A phenylalanine, set directly beside a glutamate on one of the target's helices, marked the site in this study. The target was a DUF86 domain-containing protein from Pseudomonadota, possibly a single domain of it, and the binder was a 71-residue miniprotein that lay against it with two helices. All structures and outcomes here are computed predictions, and none was tested in the laboratory.

Target sequence: MHESVIPVYAEFGGALHTAQRLEFGLTLLLAFAVKYDEAKIGKSAVERLSTNDAERTLGELWHAVKKSEYVTNAEQKKIRKAIKERNILVHSYLIDKGELLLTREGRAEMLADIRRVQDLLRKADEIVESLVDRYLVENDADLEEITKQLDSLWIEDGGIAGESG

Starting binder: KKSLKAIVSDLVEVIYEIQKKRAIKEIKNDSDDEDFDDEKYEEEIEELEEQLKQLYLQIYRYLALVRRGGR

The predicted pose of the binder on its target:
Amino acid sequence: MHESVIPVYAEFGGALHTAQRLEFGLTLLLAFAVKYDEAKIGKSAVERLSTNDAERTLGELWHAVKKSEYVTNAEQKKIRKAIKERNILVHSYLIDKGELLLTREGRAEMLADIRRVQDLLRKADEIVESLVDRYLVENDADLEEITKQLDSLWIEDGGIAGESG
Amino acid sequence: KKSLKAIVSDLVEVIYEIQKKRAIKEIKNDSDDEDFDDEKYEEEIEELEEQLKQLYLQIYRYLALVRRGGR
Repeated sequence: MHESVIPVYAEFGGALHTAQRLEFGLTLLLAFAVKYDEAKIGKSAVERLSTNDAERTLGELWHAVKKSEYVTNAEQKKIRKAIKERNILVHSYLIDKGELLLTREGRAEMLADIRRVQDLLRKADEIVESLVDRYLVENDADLEEITKQLDSLWIEDGGIAGESG
Repeated sequence: KKSLKAIVSDLVEVIYEIQKKRAIKEIKNDSDDEDFDDEKYEEEIEELEEQLKQLYLQIYRYLALVRRGGR
């Protein structure tokens, strides 16, 4: 069970990284939905998002922005399914499917499953990224101007820019 | 430096507190409560609004890092 399981864990790690990118995108989308659509979200949605449950937070992020008229029904289904699959991957997949690691056929099944989930997550991340871009355009947020403001703020704080993270 | 998730969690709490303080302030002003310290509430709201501004600047910083200006 030594080297034969390494490819499965590597693909799982790659899928988790893709899930983190989707979470990052949804978090940005929430911040802009709060800033620019504050009246539409309402205080109950704001209150729910203050609870720091990673699984609830991701679903709450999507709920806050799913009303966007720029998201097609097909795109909504892709994001919703990606969130559901990400929650399974993060919370239970290796425990629930761990016996598949014991056989060559089981490991092949796991690889195919993980790759399918990663593809769903990547496509959802692309949709979310486009929605973030839409908020920036519709509200005249220029990334070059924002970058200049950030550089000025960083220098005034006396920090070193570009800290790895 | 806080993660983006932590920054947004702080953002939600600050916005909720501002909304709450403004609602209380409006109710007390309408009732002519002479014991209500209106100036203190306004000062607290202004401090929260400054915190809110700083949180959004941090969010824009993370966005700029993700994009790196290579678009």

Each candidate was built on the template, meaning the best design so far, and compared with it. Substitutions were always in the binder, and the residues named as their contact partners belong to the target.

The first candidate changed R to W at position 61 and R to N at position 67, both on the second helix. R61 had rested on the target's L150, and R67 had formed salt bridges with E129 and D133. Predicted target engagement was reduced, and the template stayed. No reliable pose emerged. A short, neutral asparagine cannot replace those salt bridges, though the bulky tryptophan may also have contributed.

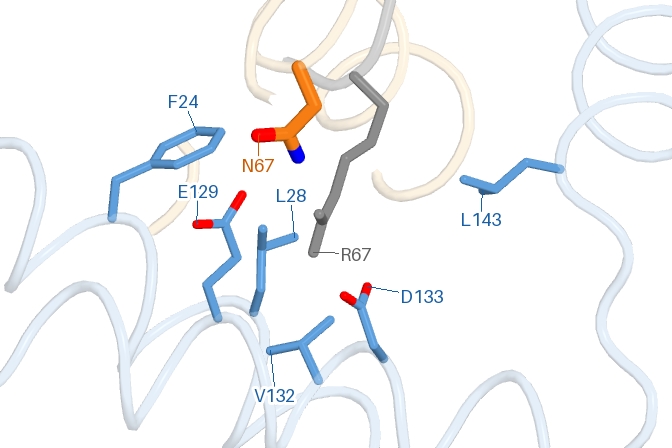
R to N at position 67, overlaid on the earlier pose near the target's E129 and D133, with the old side chain gray, the new one orange and target residues blue. Dashes in these pictures mark polar contacts in a single prediction; only those that persist from model to model count as bonds in the text.

Next came V to L at position 12 and A to D at position 23, on the first helix. V12 had touched the target's V46, L49 and S50, while A23 had no lasting partner. This binder was predicted to be tighter and became the template. L12 packed against I41 and L49, and the binder's Y16 picked up K43. Since D23 made no steady contact, leucine's longer reach into a nonpolar patch was the likelier explanation.

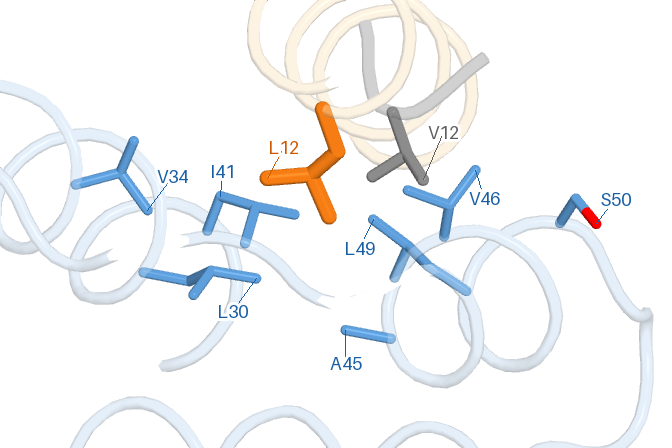
V to L at position 12, among the target's I41, V46, L49 and S50.

Another candidate combined K to M at position 1, Y to F at position 56 and Y to E at position 60. K1 had been free. Y56 had lain against the target's A31 and K35, hydrogen bonding to their backbone, and Y60 had packed on F32 and I146 and bonded to Y36. With these substitutions, expected affinity was far lower, and they were dropped. The complex could not be placed with confidence. Putting a carboxylate against nonpolar side chains at position 60 was the most plausible cause.

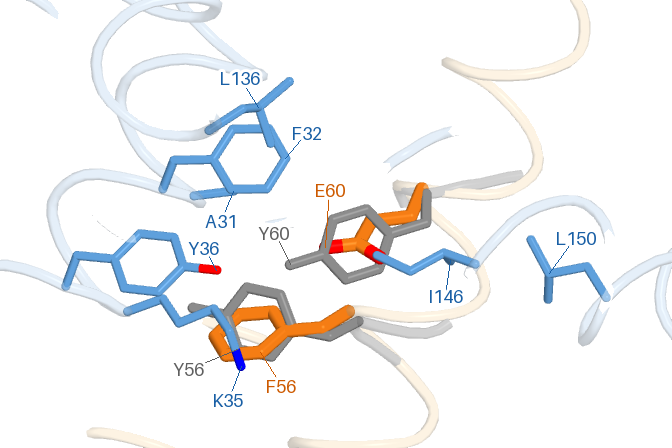
Y to E at position 60 and Y to F at position 56, overlaid on the earlier pose near the target's A31, F32, K35 and I146.

Q to V at position 19 was paired with L to M at position 57. Q19 had hydrogen bonded to the backbone of the target's I41, and L57 had packed on L150. The modelled association was weaker than the template's, so neither was kept. V19 leaned on K43, and M57 only grazed Q149. Valine's side chain cannot hydrogen bond, and that loss, or the loss of L150, may have outweighed a new salt bridge from the binder's D23 to K43.

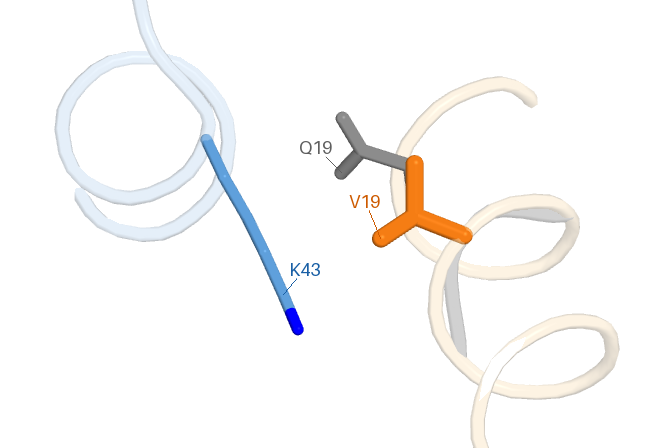
Q to V at position 19 beside the target's K43, with the old binder overlaid on the new pose.

E to H at position 13 was tried alone. The glutamate had sat against the target's V46. The prediction was a better binder, which became the template. H13 itself merely brushed S50, but the binder's I15 now packed on V46 and L12 on S50. Removing a negative charge near V46 and the acidic E47 may have let the helix settle more comfortably.

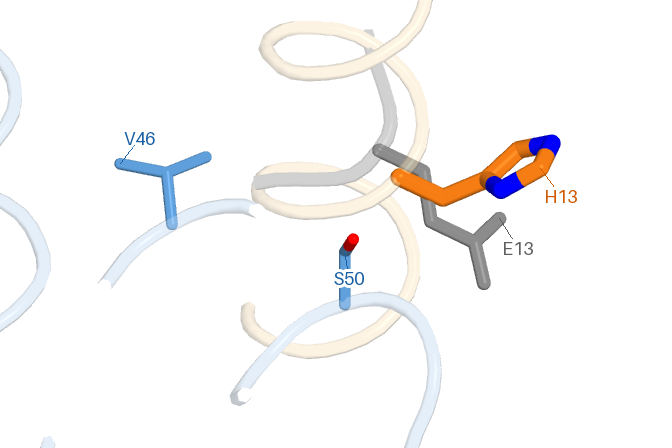
E to H at position 13, near the target's V46 and S50.

The next candidate carried S to W at position 9, I to F at position 59 and L to V at position 63. S9 had skimmed the target's R56, I59 had packed on F32, and L63 on F32 and L136. Computed engagement fell sharply, and the template stood. No dependable pose was found. Enlarging one side chain beside F32 while shortening another could have spoiled the fit, although the tryptophan was also a suspect.

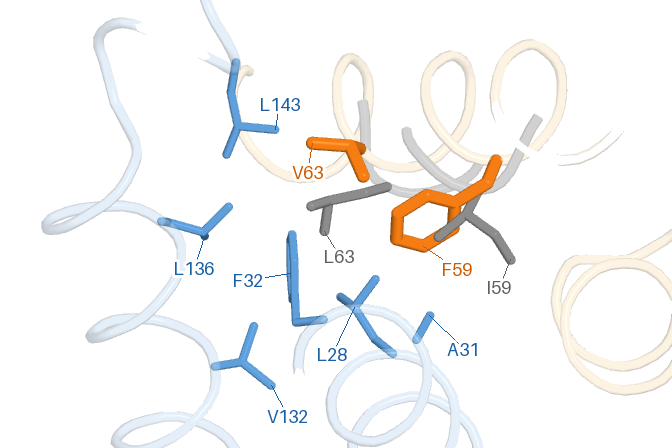
L to V at position 63 and I to F at position 59, near the target's L28, F32 and L136.

L to Y at position 11, Q to N at position 19 and Y to F at position 56 were then tested together. L11 had scarcely reached the target's A31, Q19 now bonded to E38, and Y56 touched A31 and K35, bonding to the A31 backbone. The binder was predicted to hold more tightly, and all three were carried forward. Y11 packed on V34, N19 on K43, and F56 on F32, K35, L143 and I146. Without its hydroxyl, the ring at position 56 may have suited these nonpolar surroundings better, but no substitution could be credited alone.

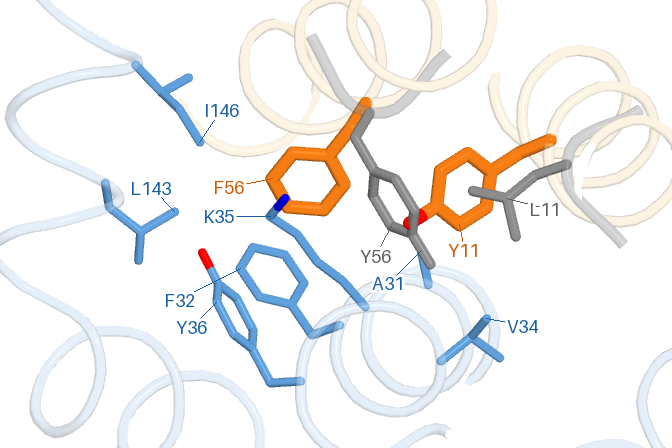
Y to F at position 56 and L to Y at position 11, near the target's F32, V34, K35 and I146.

A further candidate made K to L at position 5, H to E at position 13 and Y to L at position 60. K5 had formed salt bridges with the target's E23 and E55, H13 had brushed S50, and Y60 had covered F32, L143, I146 and L150. Predicted affinity was lower, and the template was retained. The pose shifted, L5 made only glancing contacts, and L60 kept F32 and I146. E13 returned to V46 and the binder's I15 lost it, consistent with the earlier preference for histidine over glutamate.

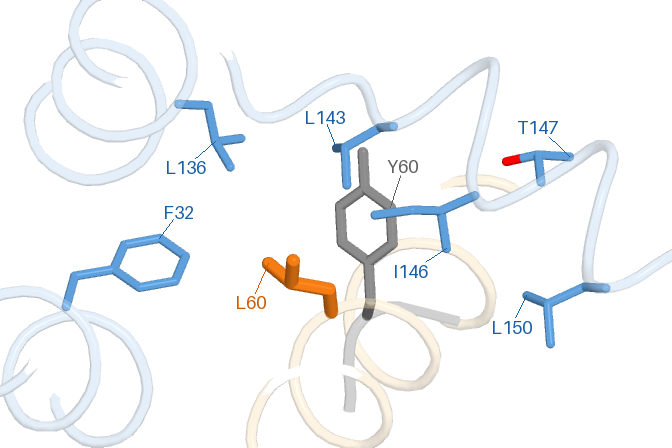
Y to L at position 60, near the target's F32, L143, I146 and L150.

F to W at position 56 came with R to E at position 71, in the terminal loop. F56 had packed on the target's F32, K35, L143 and I146. R71 had paired with D125 and E129, while lying close to the like-charged R21. This variant's computed bond with the target was weaker, and it was set aside. W56 kept most of its neighbors, trading L143 for A31, but E71 had no stable partner. Repulsion from the acidic patch or crowding by the larger ring could explain the decline.

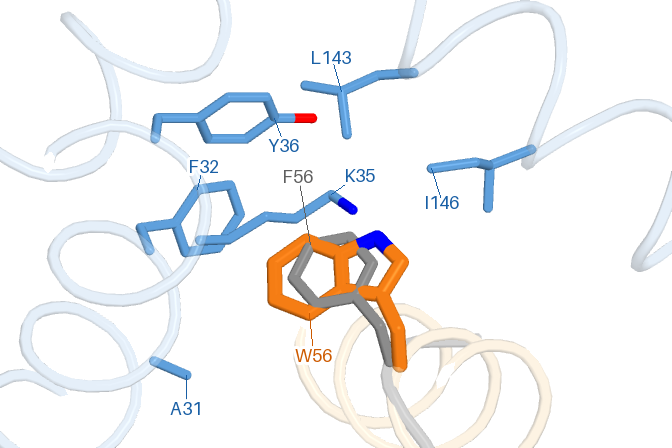
F to W at position 56, near the target's A31, F32, K35 and I146.

K to I at position 5, D to A at position 23 and F to W at position 56 followed. K5 had paired with the target's E23 and E55, D23 with K43, and F56 had occupied the patch around F32. The model indicated a much worse binder, leaving the template in place. It gave no trustworthy pose. Losing salt bridges at separate points along the first helix may have compounded a poor tryptophan fit.

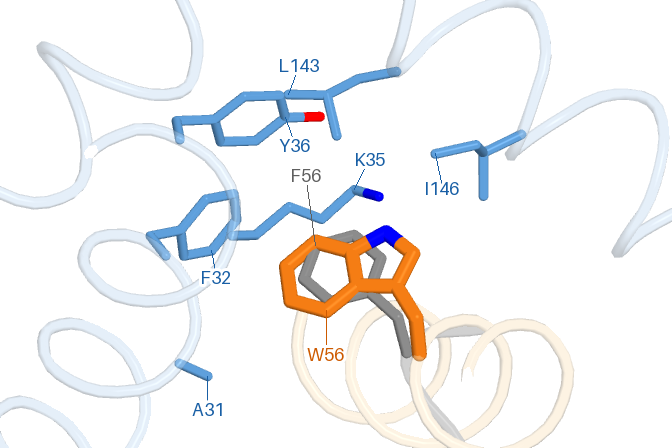
F to W at position 56, near the target's F32, K35, Y36 and L143.

The next set was L to E at position 4, I to L at position 15 and R to K at position 71. L4 had packed on the target's F24, T27 and L28, I15 on V34 and V46, and R71 had bridged to D125 and E129. Predicted engagement was greatly reduced, and none was adopted. L15 kept its partners and K71 kept E129, but E4 retained only F24, which the binder's V66 lost. A charge in this hydrophobic patch was probably the main cost.

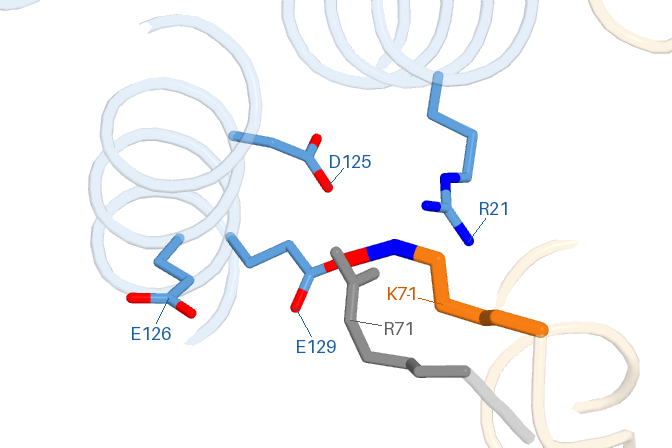
R to K at position 71, near the target's R21, D125 and E129.

Another candidate took K to E at position 5, I to V at position 15 and R to L at position 71. The old residues had engaged, respectively, the target's E23 and E55, V34 and V46, and D125 and E129. Binding was predicted to be tighter, making this the template. V15 held the same partners, while L71 packed on F24 and hydrogen bonded through its backbone to R21. Replacing repulsion from R21 with nonpolar contact may have helped. E5 sat near the like-charged E23, so its contacts did not explain the gain.

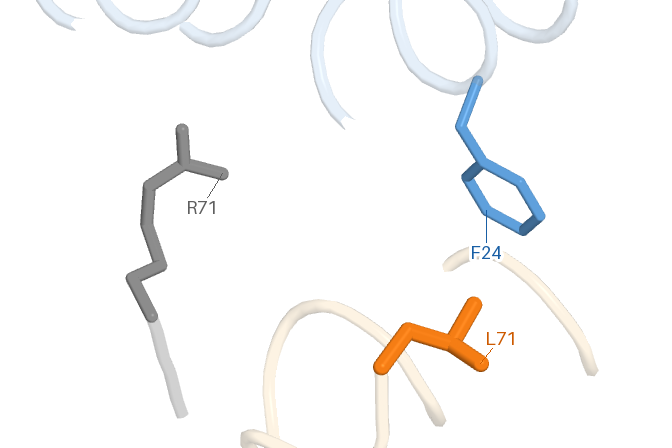
R to L at position 71 beside the target's F24, with the old binder overlaid on the new pose.

E to K at position 42, I to A at position 59 and R to M at position 61 were introduced together. E42 had no steady partner, I59 had packed on the target's A31, and R61 on L150. Expected affinity dropped steeply, and the template stayed. K42 remained free and M61 kept L150, but the pose moved, A59 met F24, and the binder's L4 lost T27 and L28. Alanine was perhaps too small to keep the helix seated.

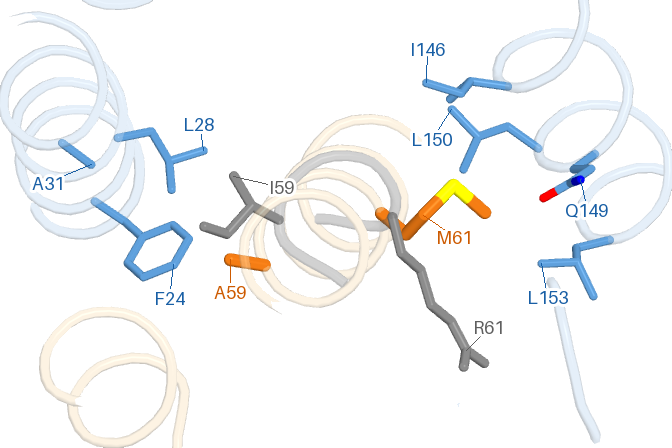
R to M at position 61 and I to A at position 59, near the target's F24, A31 and L150.

A to D at position 6 altered a first-helix residue with no regular target contact. The modelled interaction was about as strong as the template's, which was kept. D6 found no partner either, suggesting that this position lay outside the interface.

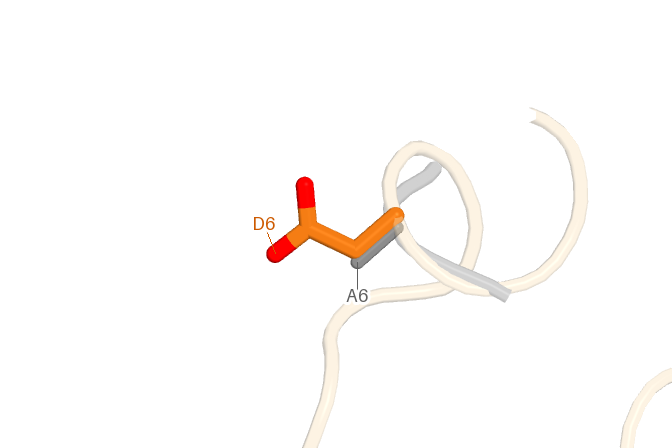
A to D at position 6, with no target residue close enough to be drawn.

S to E at position 31, Y to L at position 60 and Y to N at position 62 made up the next candidate. S31 had been free, Y60 had packed on the target's F32 and I146 and bonded to Y36, and Y62 had rested on F24. Essentially no change in binding was predicted, and the template remained. E31 stayed free, L60 preserved the packing, N62 hardly reached F24, and the binder's L65 gained L150. Nonpolar contact at position 60 therefore seemed to matter more than the hydrogen bond.

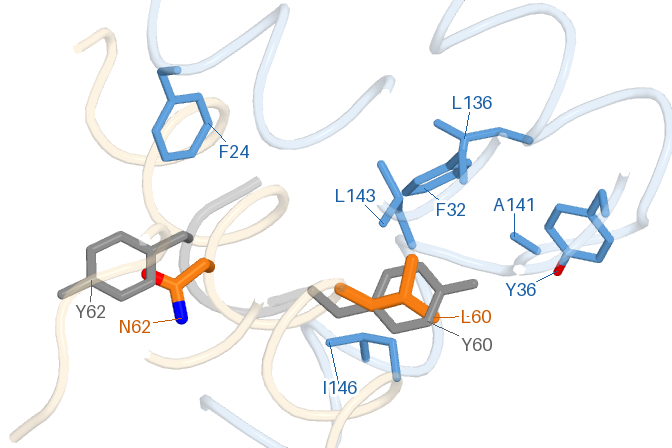
Y to L at position 60 and Y to N at position 62, near the target's F24, F32, Y36 and I146.

S to A at position 9 was combined with L to A at position 65. S9 had hydrogen bonded to the target's R56, and L65 had no consistent contact. Computed engagement was comparable, so the template was unchanged. A9 lightly touched S50 and A65 stayed free. The serine's hydrogen bond apparently contributed little.

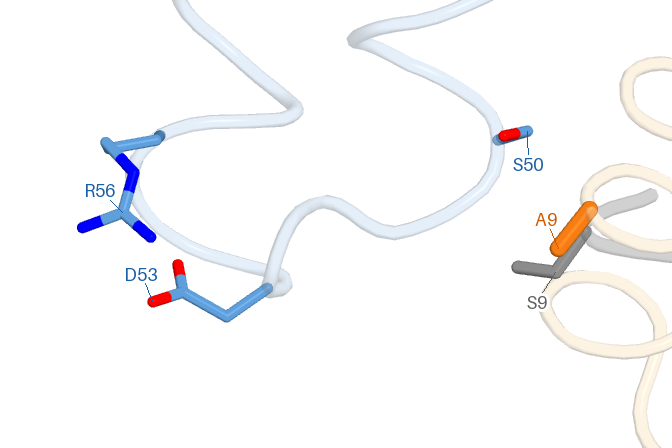
S to A at position 9, near the target's S50, D53 and R56.

S to E at position 9 was also tried, alongside Y to W at position 11. S9 had bonded to the target's R56, and Y11 had by now only skimmed A31, V34 and K35. The binder was predicted to be looser and was not kept. E9 grazed N52 and R56 without forming a salt bridge, and W11 packed on K35. The binder's Y60 lost its bond to Y36 and R68 its bridge to D151, so the larger side chains may have nudged the second helix.

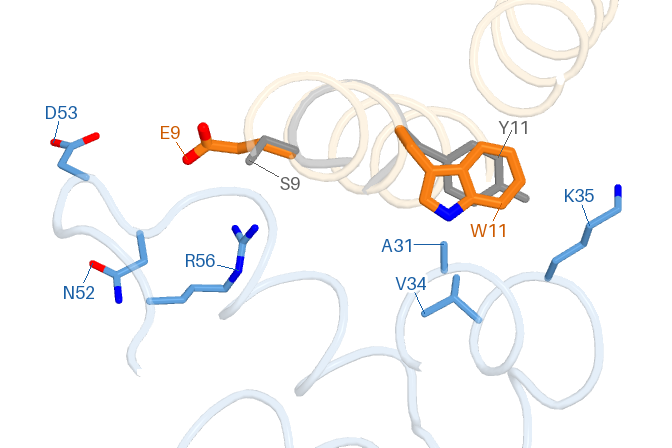
Y to W at position 11 and S to E at position 9, near the target's K35, N52 and R56.

The best design was thus the template that had acquired E5, V15 and L71, on top of Y11, L12, H13, N19, D23 and F56. It was predicted to bind far better than the starting binder, with a confidently modelled interface.

Final binder: KKSLEAIVSDYLHVVYEINKKRDIKEIKNDSDDEDFDDEKYEEEIEELEEQLKQLFLQIYRYLALVRRGGL

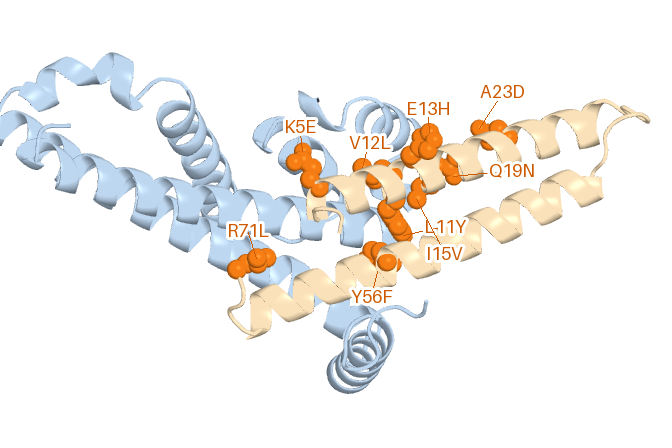
The final complex, with the target pale blue, the binder pale orange and side chains that differ from the start as orange spheres.

For this target, the predictions favored a nonpolar core with charged partners around its rim. On the first helix, that meant leucine at position 4 against the target's F24, T27 and L28, valine at 8 against T27 and A31, and leucine at 12 and valine at 15 against V34, V46 and L49. On the second, it meant phenylalanine at 56, isoleucine at 59, tyrosine or leucine at 60 and leucine at 63 around A31 and F32, with leucine at 71 joining the cover over F24. At the rim, favored designs kept the binder's R67 opposite E129 and D133, R68 opposite D151, and N19 and D23 near K43, and preferred histidine to glutamate at 13.

The predictions argued against glutamate at positions 4 and 60, tryptophan at 56, smaller side chains at 59 and 63, and large ones at 9. Those warnings all came from combined substitutions, so they apply most firmly to the combinations tested. Positions 6, 31 and 65 appeared tolerant of change.